The target, a plasmid stabilization protein from Micrococcales, sets a mixed chemical problem. Its binding site is mostly helical. Acidic residues (D13, E14, E21, E25 and, in a loop, E27) sit beside a greasy strip made of I16, V17, L20, L24 and I36, with R29, A32 and S33 along one edge. A binder has to answer the negative charge and cover the grease at the same time, without leaving either one badly matched. The chain shown may be one domain of a longer protein.

Target sequence: MTARRVVSTRRADEDIVRALEGYLEAEAREAASDLIQALQDARDLLSMHPSLGSARHAAETGILELRSLALRRFPFILFYTDDADAVRIHRVLHSSRDLPAELTGD

The binder is a nanobody, which reaches its target mainly through three loops, CDR1, CDR2 and CDR3. Both chains are numbered sequentially as shown, not by an antibody scheme.

Starting design: DVQLQASGGGSVQAGGSLRLSCVASQNIDEFIILGWYRQVPGSQRERVALIAESWISYAGSVEGRFTISRDNAKNSIYLQMNNLKPEDSAVYYCRARGRRAYWGQGTQVTVSS

This is the structural model for those sequences.
């Protein structure tokens, strides 16, 4: 089985920074470090198993190839597509958000 | 009060290389998020590269050409810029975020065709 290149978009990186800064502002440095590790573990998992994530949000958003993977022990969901050139992470959103609105809007 | 001093900018022809350095006045182990940003006059600062412990990412326009790194013993963050293009011309700023965010003063990079 060949590992796939996993990349993140500008929006995904902004989501990640926002999530990390939220923990840093709350003085939860260890949680911020644990979140970073959870993101790396998810990246490694998607590299080997890009079809692992759920397709449940595809219909709601109209993005047929969209898949999602919940982060272990954190309330964040990675939204990604398995593109020809790479597995592409588009968003990293808190599970309590209005996900269809966040995924289809700005 | 943390100070970041960026250096290494300059003028170079397209295809050339530069290495930016950013030296912190205190231990950079205390920061979770380290990064390089750039700004062209009249535009917002844009992230170029980010390092958060094991997580490293780049803006799409520089991926494969730029490399961010850190040297904790020297309290320094680096940006190695290869295969430079005129559109890479900007003032480059380092940023360090722990409990608070701190910015360097910036260093000018000018790439001529």
């Amino acid at each position: 089985m060949t590992a796939r290149r996993v990349v993140s978009t500008r929006r995904a990186d902004e989501d990640i920074v926002r999530a990390l800064e939220g923990y840093l502002e709350a003085e939860a440095r260890e949680a911020a470090s644990d979140l970073i590790q959870a993101l790396q573990d998810a990246r490694d998992l998607l590299s080997m198993h890009p079809s692992l994530g759920s397709a449940r949000h595809a219909a709601e958003t109209g993005i047929l190839e969209l898949r999602s993977l919940a982060l272990r022990r954190f309330p964040f969901i990675l939204f990604y597509t398995d593109d020809a050139d790479a597995v592409r992470i588009h968003r990293v959103l808190h599970s309590s958000r209005d996900l269809p609105a966040e995924l289809t809007g700005d | 009060d943390v100070q970041l001093q960026a250096s290494g900018g300059g003028s170079v022809q397209a295809g050339g290389s530069l290495r930016l350095s950013c030296v912190a006045s205190q231990n950079i182990d205390e920061f979770i998020i380290l990064g390089w940003y750039r700004q062209v006059p009249g535009s917002q600062r844009e992230r170029v590269a980010l390092i958060a412990e094991s997580w490293i990412s780049y803006a799409g326009s520089v991926e494969g050409r730029f490399t961010i790194s850190r040297d904790n013993a020297k309290n320094s963050i680096y940006l190695q810029m290869n295969n430079l293009k005129p559109e890479d011309s900007a003032v480059y700023y380092c940023r360090a975020r722990g409990r608070r965010a701190y910015w360097g003063q910036g260093t000018q990079v000018t790439v001529s065709s």

In the starting model, the binder's CDR3 arginines R95, R97 and R99 face the target's E21, E25 and E27. I32 and I33 in CDR1 cover L24 and its neighbours. In CDR2, E53 hydrogen-bonds to the target's S33, A52 rests on I36, and W55 lies over I16. The structures are modelled, and every effect on binding given here comes from a computed score of the interface, not from an experiment.

## F31P

The first mutant carries F31P, in CDR1. For binding to the target, the substitution is predicted to be harmful. F31 sits at the margin of the interface, making only slight contact with the target's R29, and P31 does the same. The contacts therefore don't explain the loss. Proline restricts the backbone, so a less suitable loop shape is a possible cause. The starting design remains the current lead.

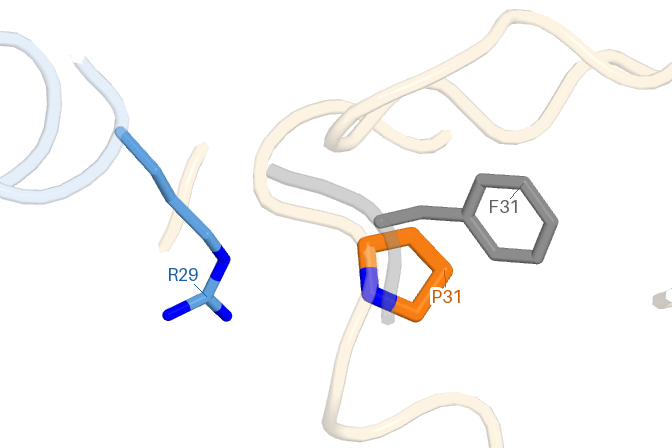
F31P in close-up, with the old side chain in gray, the new one in orange and the target's R29 in blue. In every panel, a dashed line is a polar contact in that particular model; some don't hold up in repeat predictions, and the text doesn't count them.

## A52Y

This mutant carries A52Y, in CDR2. For the A52Y variant, we'd expect binding to be far weaker than the current lead's. A52 is a small residue resting on the target's I36. With tyrosine there, the model doesn't settle on a reliable placement, so its new contacts can't be read. The likely problem is size: a large ring replaces a single methyl group at a spot already in contact. A52 stays.

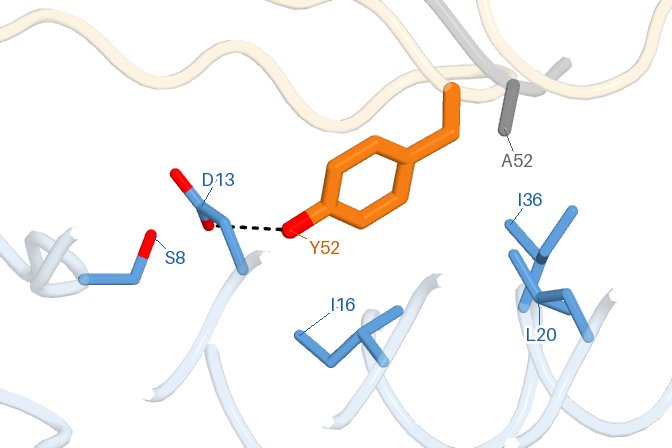
A52Y in close-up, with the target's S8, D13, I16, L20 and I36.

## A52V

The same position now receives a smaller addition, A52V. The substitution is predicted to make the binder bind the target much worse. V52 keeps the contact with the target's I36 and adds one with L20, which looks favourable locally. Elsewhere, though, the binder's E63 loses its salt bridge with R5, and R99 loses its own with E27. Perhaps even this modest bulk disturbs the fit, at a cost in charge pairing that the extra greasy contact doesn't repay. A52 stays again.

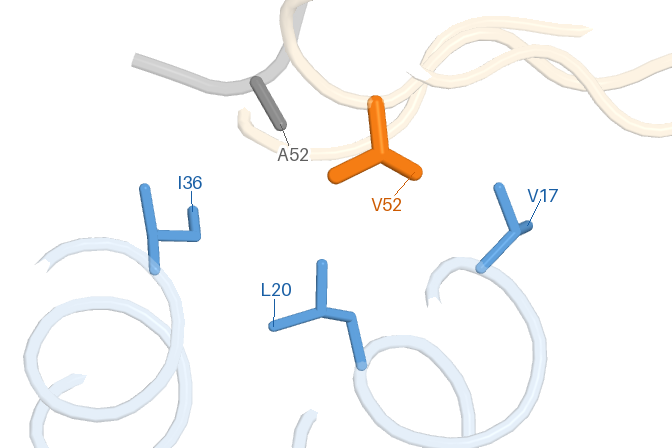
A52V in close-up, with the target's V17, L20 and I36.

## R97L

This mutant carries R97L, in CDR3. If we introduce R97L, what we expect to see is tighter binding. In the lead, R97 forms salt bridges with the target's E21 and E25. L97 gives those up and packs on L24 instead. The binder also shifts on the target: Y37 gains a hydrogen bond to E21, while E53 loses its bond to S33. A plausible reading is that a greasy side chain suits L24 well enough to offset the lost charge pairing, though the shift blurs the comparison. R97L is carried forward.

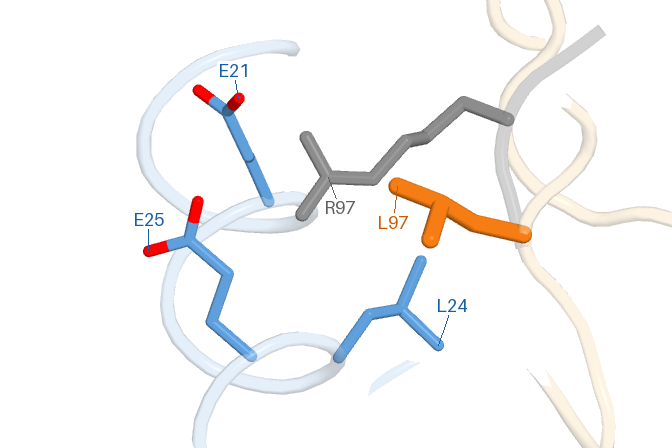
R97L in close-up, with the target's E21, L24 and E25.

## S57L

This mutant adds S57L, in CDR2. Against the target, S57L is predicted to make for a better binder. In the shifted pose, S57 touches the target's E14 and V17. L57 holds both contacts and extends to R18. Leucine is larger and greasier than serine, so it probably covers more of the surface here, V17 included. The current lead now carries R97L and S57L.

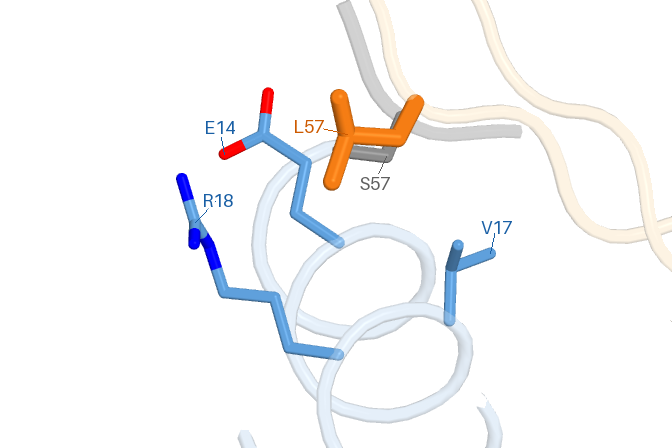
S57L in close-up, with the target's E14, V17 and R18.

## I32F

This mutant carries I32F, in CDR1. For binding to the target, I32F is predicted to be very harmful in this lead. I32 packs on the target's L24, R29 and A32, a mostly greasy patch where an aromatic ring might seem welcome. The model with F32, however, has no dependable placement, so the contacts can't say what goes wrong. One possibility is that the larger ring doesn't fit this particular pose. I32 stays.

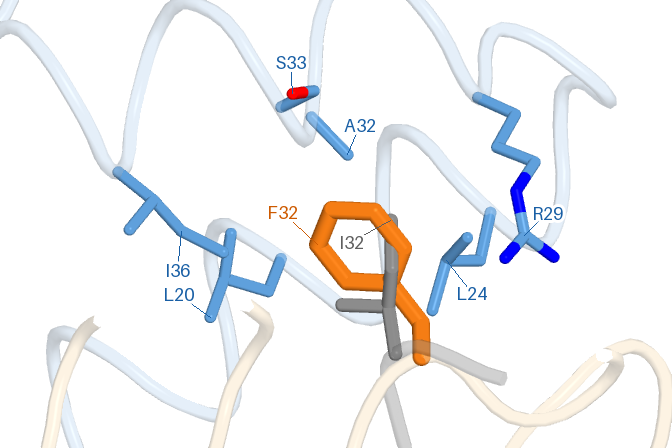
I32F in close-up, with the target's L20, L24, R29, A32, S33 and I36.

## D29S

This mutant carries D29S, also in CDR1. For the D29S variant, we'd expect binding to be about on par with the current lead's. Neither D29 nor S29 has a lasting contact with the target in this pose. Swapping a charged side chain for a small polar one should matter little where nothing is there to meet it. The lead keeps D29.

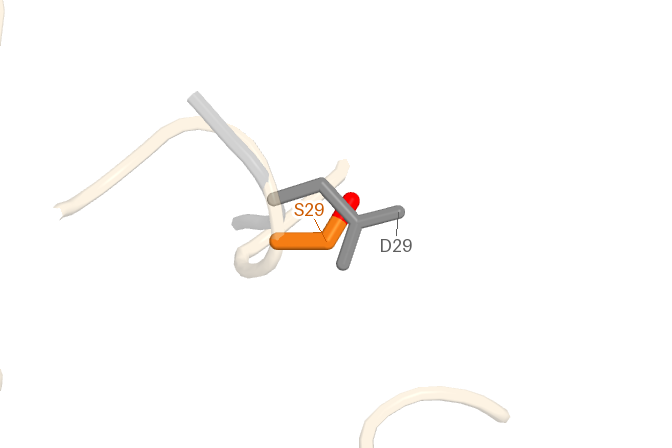
D29S in close-up, where no target residue is near enough to be drawn.

## I32F + S54T + L97R

Three substitutions arrive together: I32F in CDR1, S54T in CDR2, and L97R, which restores the original arginine in CDR3. Together they are predicted to make the binder bind the target better. The pose shifts again. F32 covers the target's L24, R29 and A32, as I32 does, and reaches S33 and I36 as well. R97 regains its salt bridges with E21 and E25, and E53 recovers its hydrogen bond to S33. T54 makes only marginal contact, near I36.

The ring may find room in this pose that it lacks in the previous one, but the three changes can't be credited separately. All three are carried forward, so the current lead has F32, T54, L57 and R97.

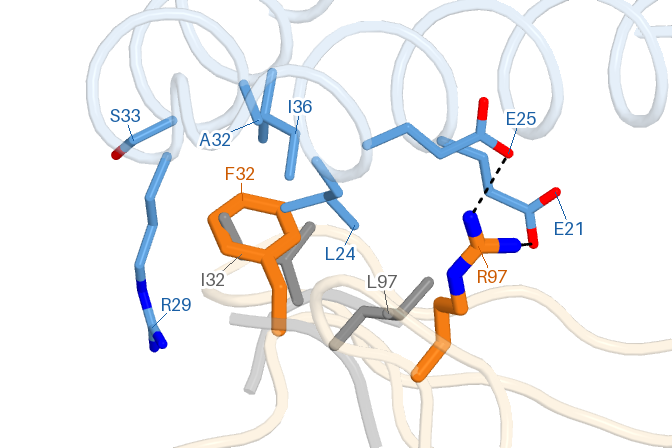
I32F and L97R in close-up, with the target's E21, L24, E25, R29, A32, S33 and I36.

## F32W

This mutant carries F32W. If we introduce F32W, what we expect to see is much looser binding. W32 still touches the target's L24, R29 and A32, but it loses S33 and I36. Other contacts go too: the hydrogen bond from the D29 backbone to R29, the one from E53 to S33, and I33's packing on L20. Tryptophan is bulkier than phenylalanine, and the extra size probably disturbs the neighbouring contacts. F32 stays.

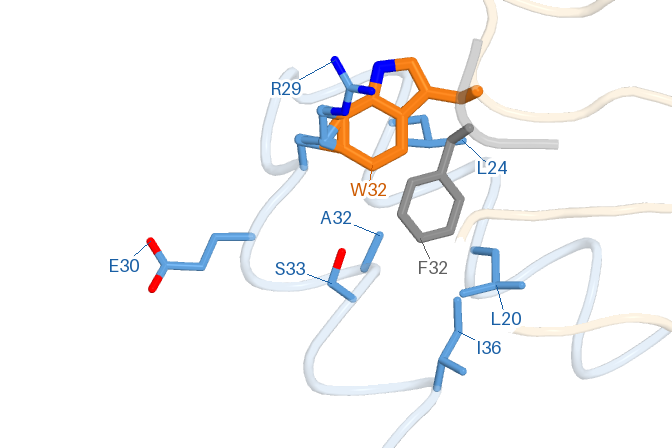
F32W in close-up, with the target's L20, L24, R29, E30, A32, S33 and I36.

## F32Y

At the same position, this mutant carries F32Y. Against the target, F32Y is predicted to make for a much worse binder. That is a surprise from the contacts, because Y32 keeps every packing partner of F32 and adds hydrogen bonds to S33 and to the target backbone at A32 and S33. The contact list doesn't explain the result. A possible reason is that the added hydroxyl must give up water in a largely greasy pocket, and the new bonds don't cover that cost. F32 stays.

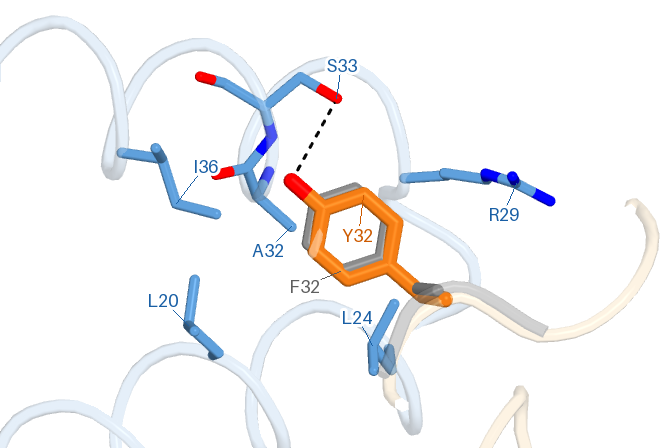
F32Y in close-up, with the target's L20, L24, R29, A32, S33 and I36.

## R97K

This mutant carries R97K, in CDR3. For binding to the target, R97K is predicted to be more or less inconsequential. R97 packs on the target's E21 and forms salt bridges with E21 and E25. K97 packs on both glutamates but keeps only the salt bridge with E25. The positive charge is preserved next to acidic residues, which probably accounts for the small effect. The lead keeps R97.

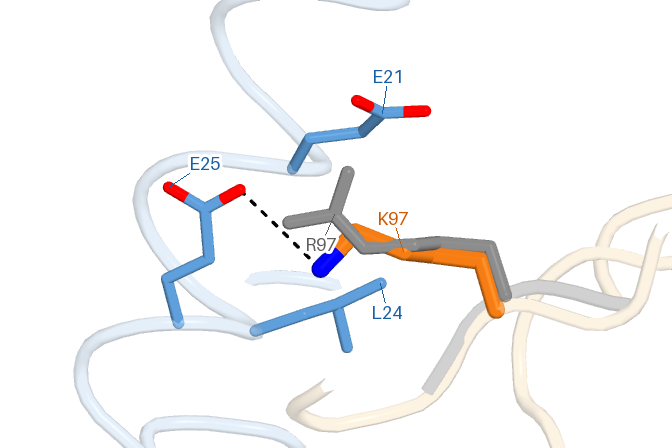
R97K in close-up, with the target's E21, L24 and E25.

## E53Y

This mutant carries E53Y, in CDR2. For the E53Y variant, we'd expect binding to be far weaker than the current lead's. E53 packs on the target's S33 and hydrogen-bonds to it. Y53 leaves S33 and makes its contacts with Q40 instead, while the whole binder shifts. In the move, the D29 backbone loses its hydrogen bond to R29, and W55 loses V17 and I36. The bulky ring seems a poor stand-in for a compact acid that pairs with a serine. E53 stays.

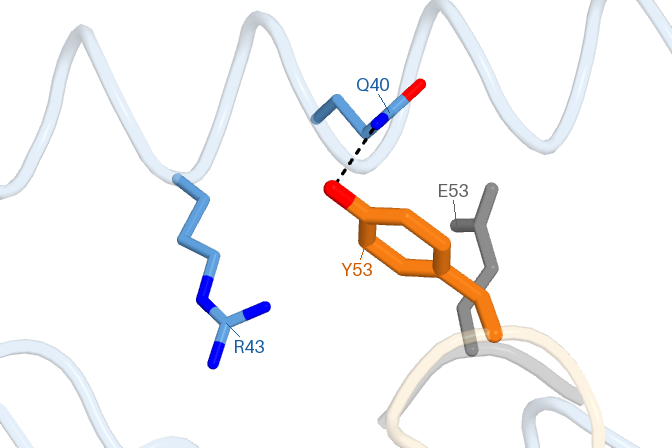
E53Y in close-up, the old binder laid onto the new pose, with the target's Q40 and R43.

## I33V + L57V + R99K

Three substitutions come together: I33V in CDR1, L57V in CDR2 and R99K in CDR3. The combination is predicted to make the binder bind the target worse. V33 loses the contact with the target's L20 and keeps only a faint one with L24. V57 still packs on D13, and K99 still packs on E27 and holds its salt bridge. The shorter side chain at 33 is the most visible loss, and so a reasonable suspect, but no single mutant isolates it. None of the three is kept.

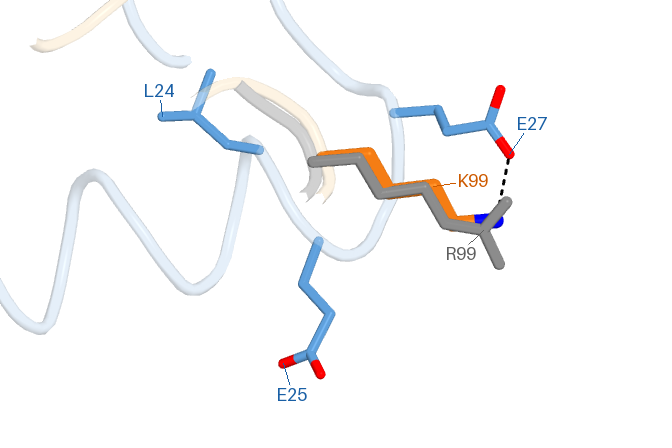
R99K in close-up, with the target's L24, E25 and E27.

## F31I + F32L + R95Y

This mutant combines F31I and F32L in CDR1 with R95Y in CDR3. If we introduce all three, what we expect to see is looser binding. I31 touches the target's R29 as slightly as F31 does, and L32 keeps all of F32's packing partners. The clearest change is at 95, where the salt bridge with E21 becomes a hydrogen bond from a side chain without the positive charge. That loss may contribute, as may the missing aromatic ring at 32; the combination can't separate them. The lead is unchanged.

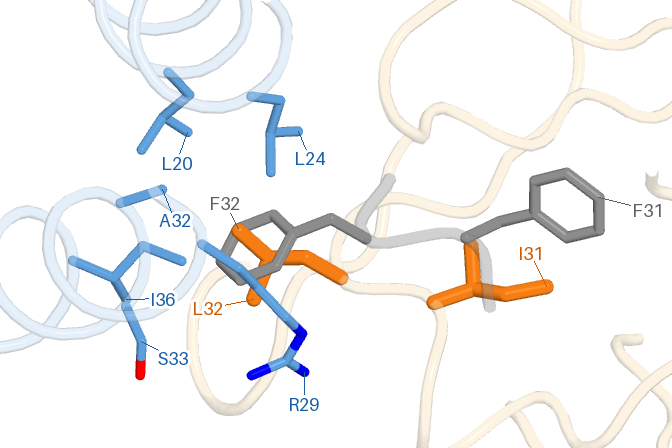
F32L and F31I in close-up, with the target's L20, L24, R29, A32, S33 and I36.

## D29L

This mutant carries D29L, in CDR1. Against the target, D29L is predicted to make for a nearly unchanged binder. In this pose, residue 29 hydrogen-bonds to the target's R29 through its backbone, and L29 keeps that bond. The F31 backbone gains one to R29 as well, while W55 loses its contact with I36. Because the bond doesn't use the side chain, it is unsurprising that the swap matters little. D29 stays.

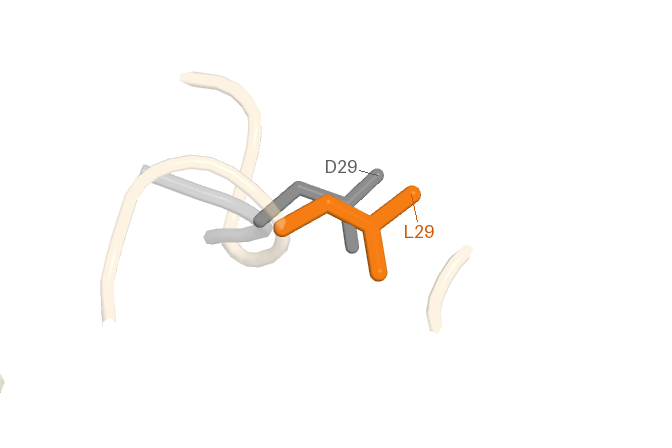
D29L in close-up, where no target residue is near enough to be drawn.

## F32H

This mutant carries F32H. For binding to the target, F32H is predicted to be very harmful. F32 packs on the target's L24, R29, A32, S33 and I36. With histidine, the model gives no trustworthy placement, so there are no new contacts to compare. Histidine is ring-shaped but much more polar than phenylalanine, which probably suits this greasy patch poorly. F32 stays.

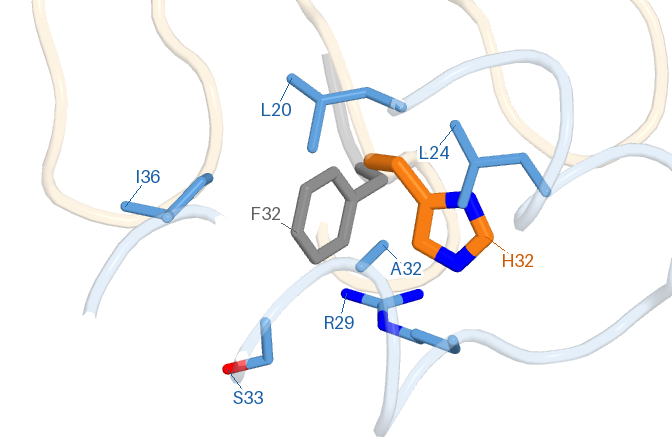
F32H in close-up, the variant laid onto the earlier design's pose, with the target's L20, L24, R29, A32, S33 and I36.

## The final design

The best design overall is the lead formed by the I32F + S54T + L97R mutant. Relative to the start it carries I32F, S54T and S57L, with R97 back in its original form. Its binding is predicted to be far stronger than the starting design's, and its modelled interface is confident.

Final design: DVQLQASGGGSVQAGGSLRLSCVASQNIDEFFILGWYRQVPGSQRERVALIAETWILYAGSVEGRFTISRDNAKNSIYLQMNNLKPEDSAVYYCRARGRRAYWGQGTQVTVSS

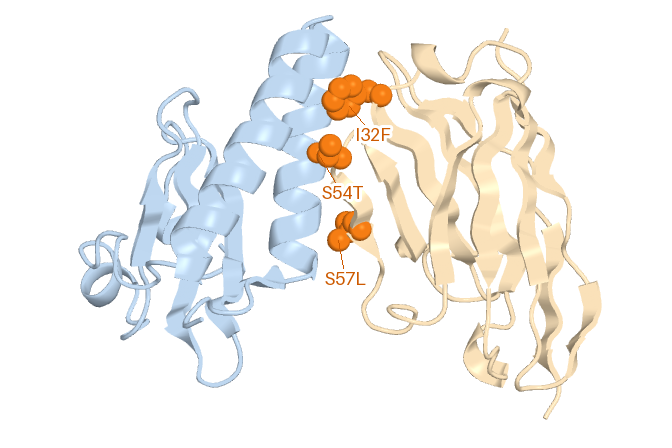
The whole final complex, with the target in pale blue, the binder in pale orange and the side chains that differ from the start as orange spheres.

## What this target wants from a binder

The predictions favor a greasy aromatic side chain at position 32, over the target's L24, A32 and I36. In the final pose phenylalanine does this best: tryptophan, tyrosine and histidine all fare far worse. Leucine was tried only in a losing combination. The pose matters too, since the same phenylalanine does badly in an earlier lead. I33 beside it covers L20 and L24, and trimming it to valine is suspect but not proven harmful.

In CDR2, the predictions favor a small residue at 52, where both valine and tyrosine cost a great deal. They also favor an acid at 53 to pair with S33, rather than a bulky ring. Leucine at 57 improves on serine, while valine there is untested alone. W55 was never varied, but it covers much of the greasy strip in the final model.

In CDR3, positive charge at 95, 97 and 99 matches the target's glutamates. Lysine serves about as well as arginine at 97, and leucine there even helped in the starting background, so charge at that position is useful but not the only answer. The case for charge at 95 is weaker, because its loss was tested only alongside other changes. Position 29 tolerates serine and leucine, each tested in a different pose, and proline at 31 is best avoided.

The broader lesson is to match grease with grease and acid with base, and to be wary of extra bulk or polarity where the fit is already close. A new contact is not a gain in itself: A52V and F32Y both add contacts and are still predicted to bind far worse.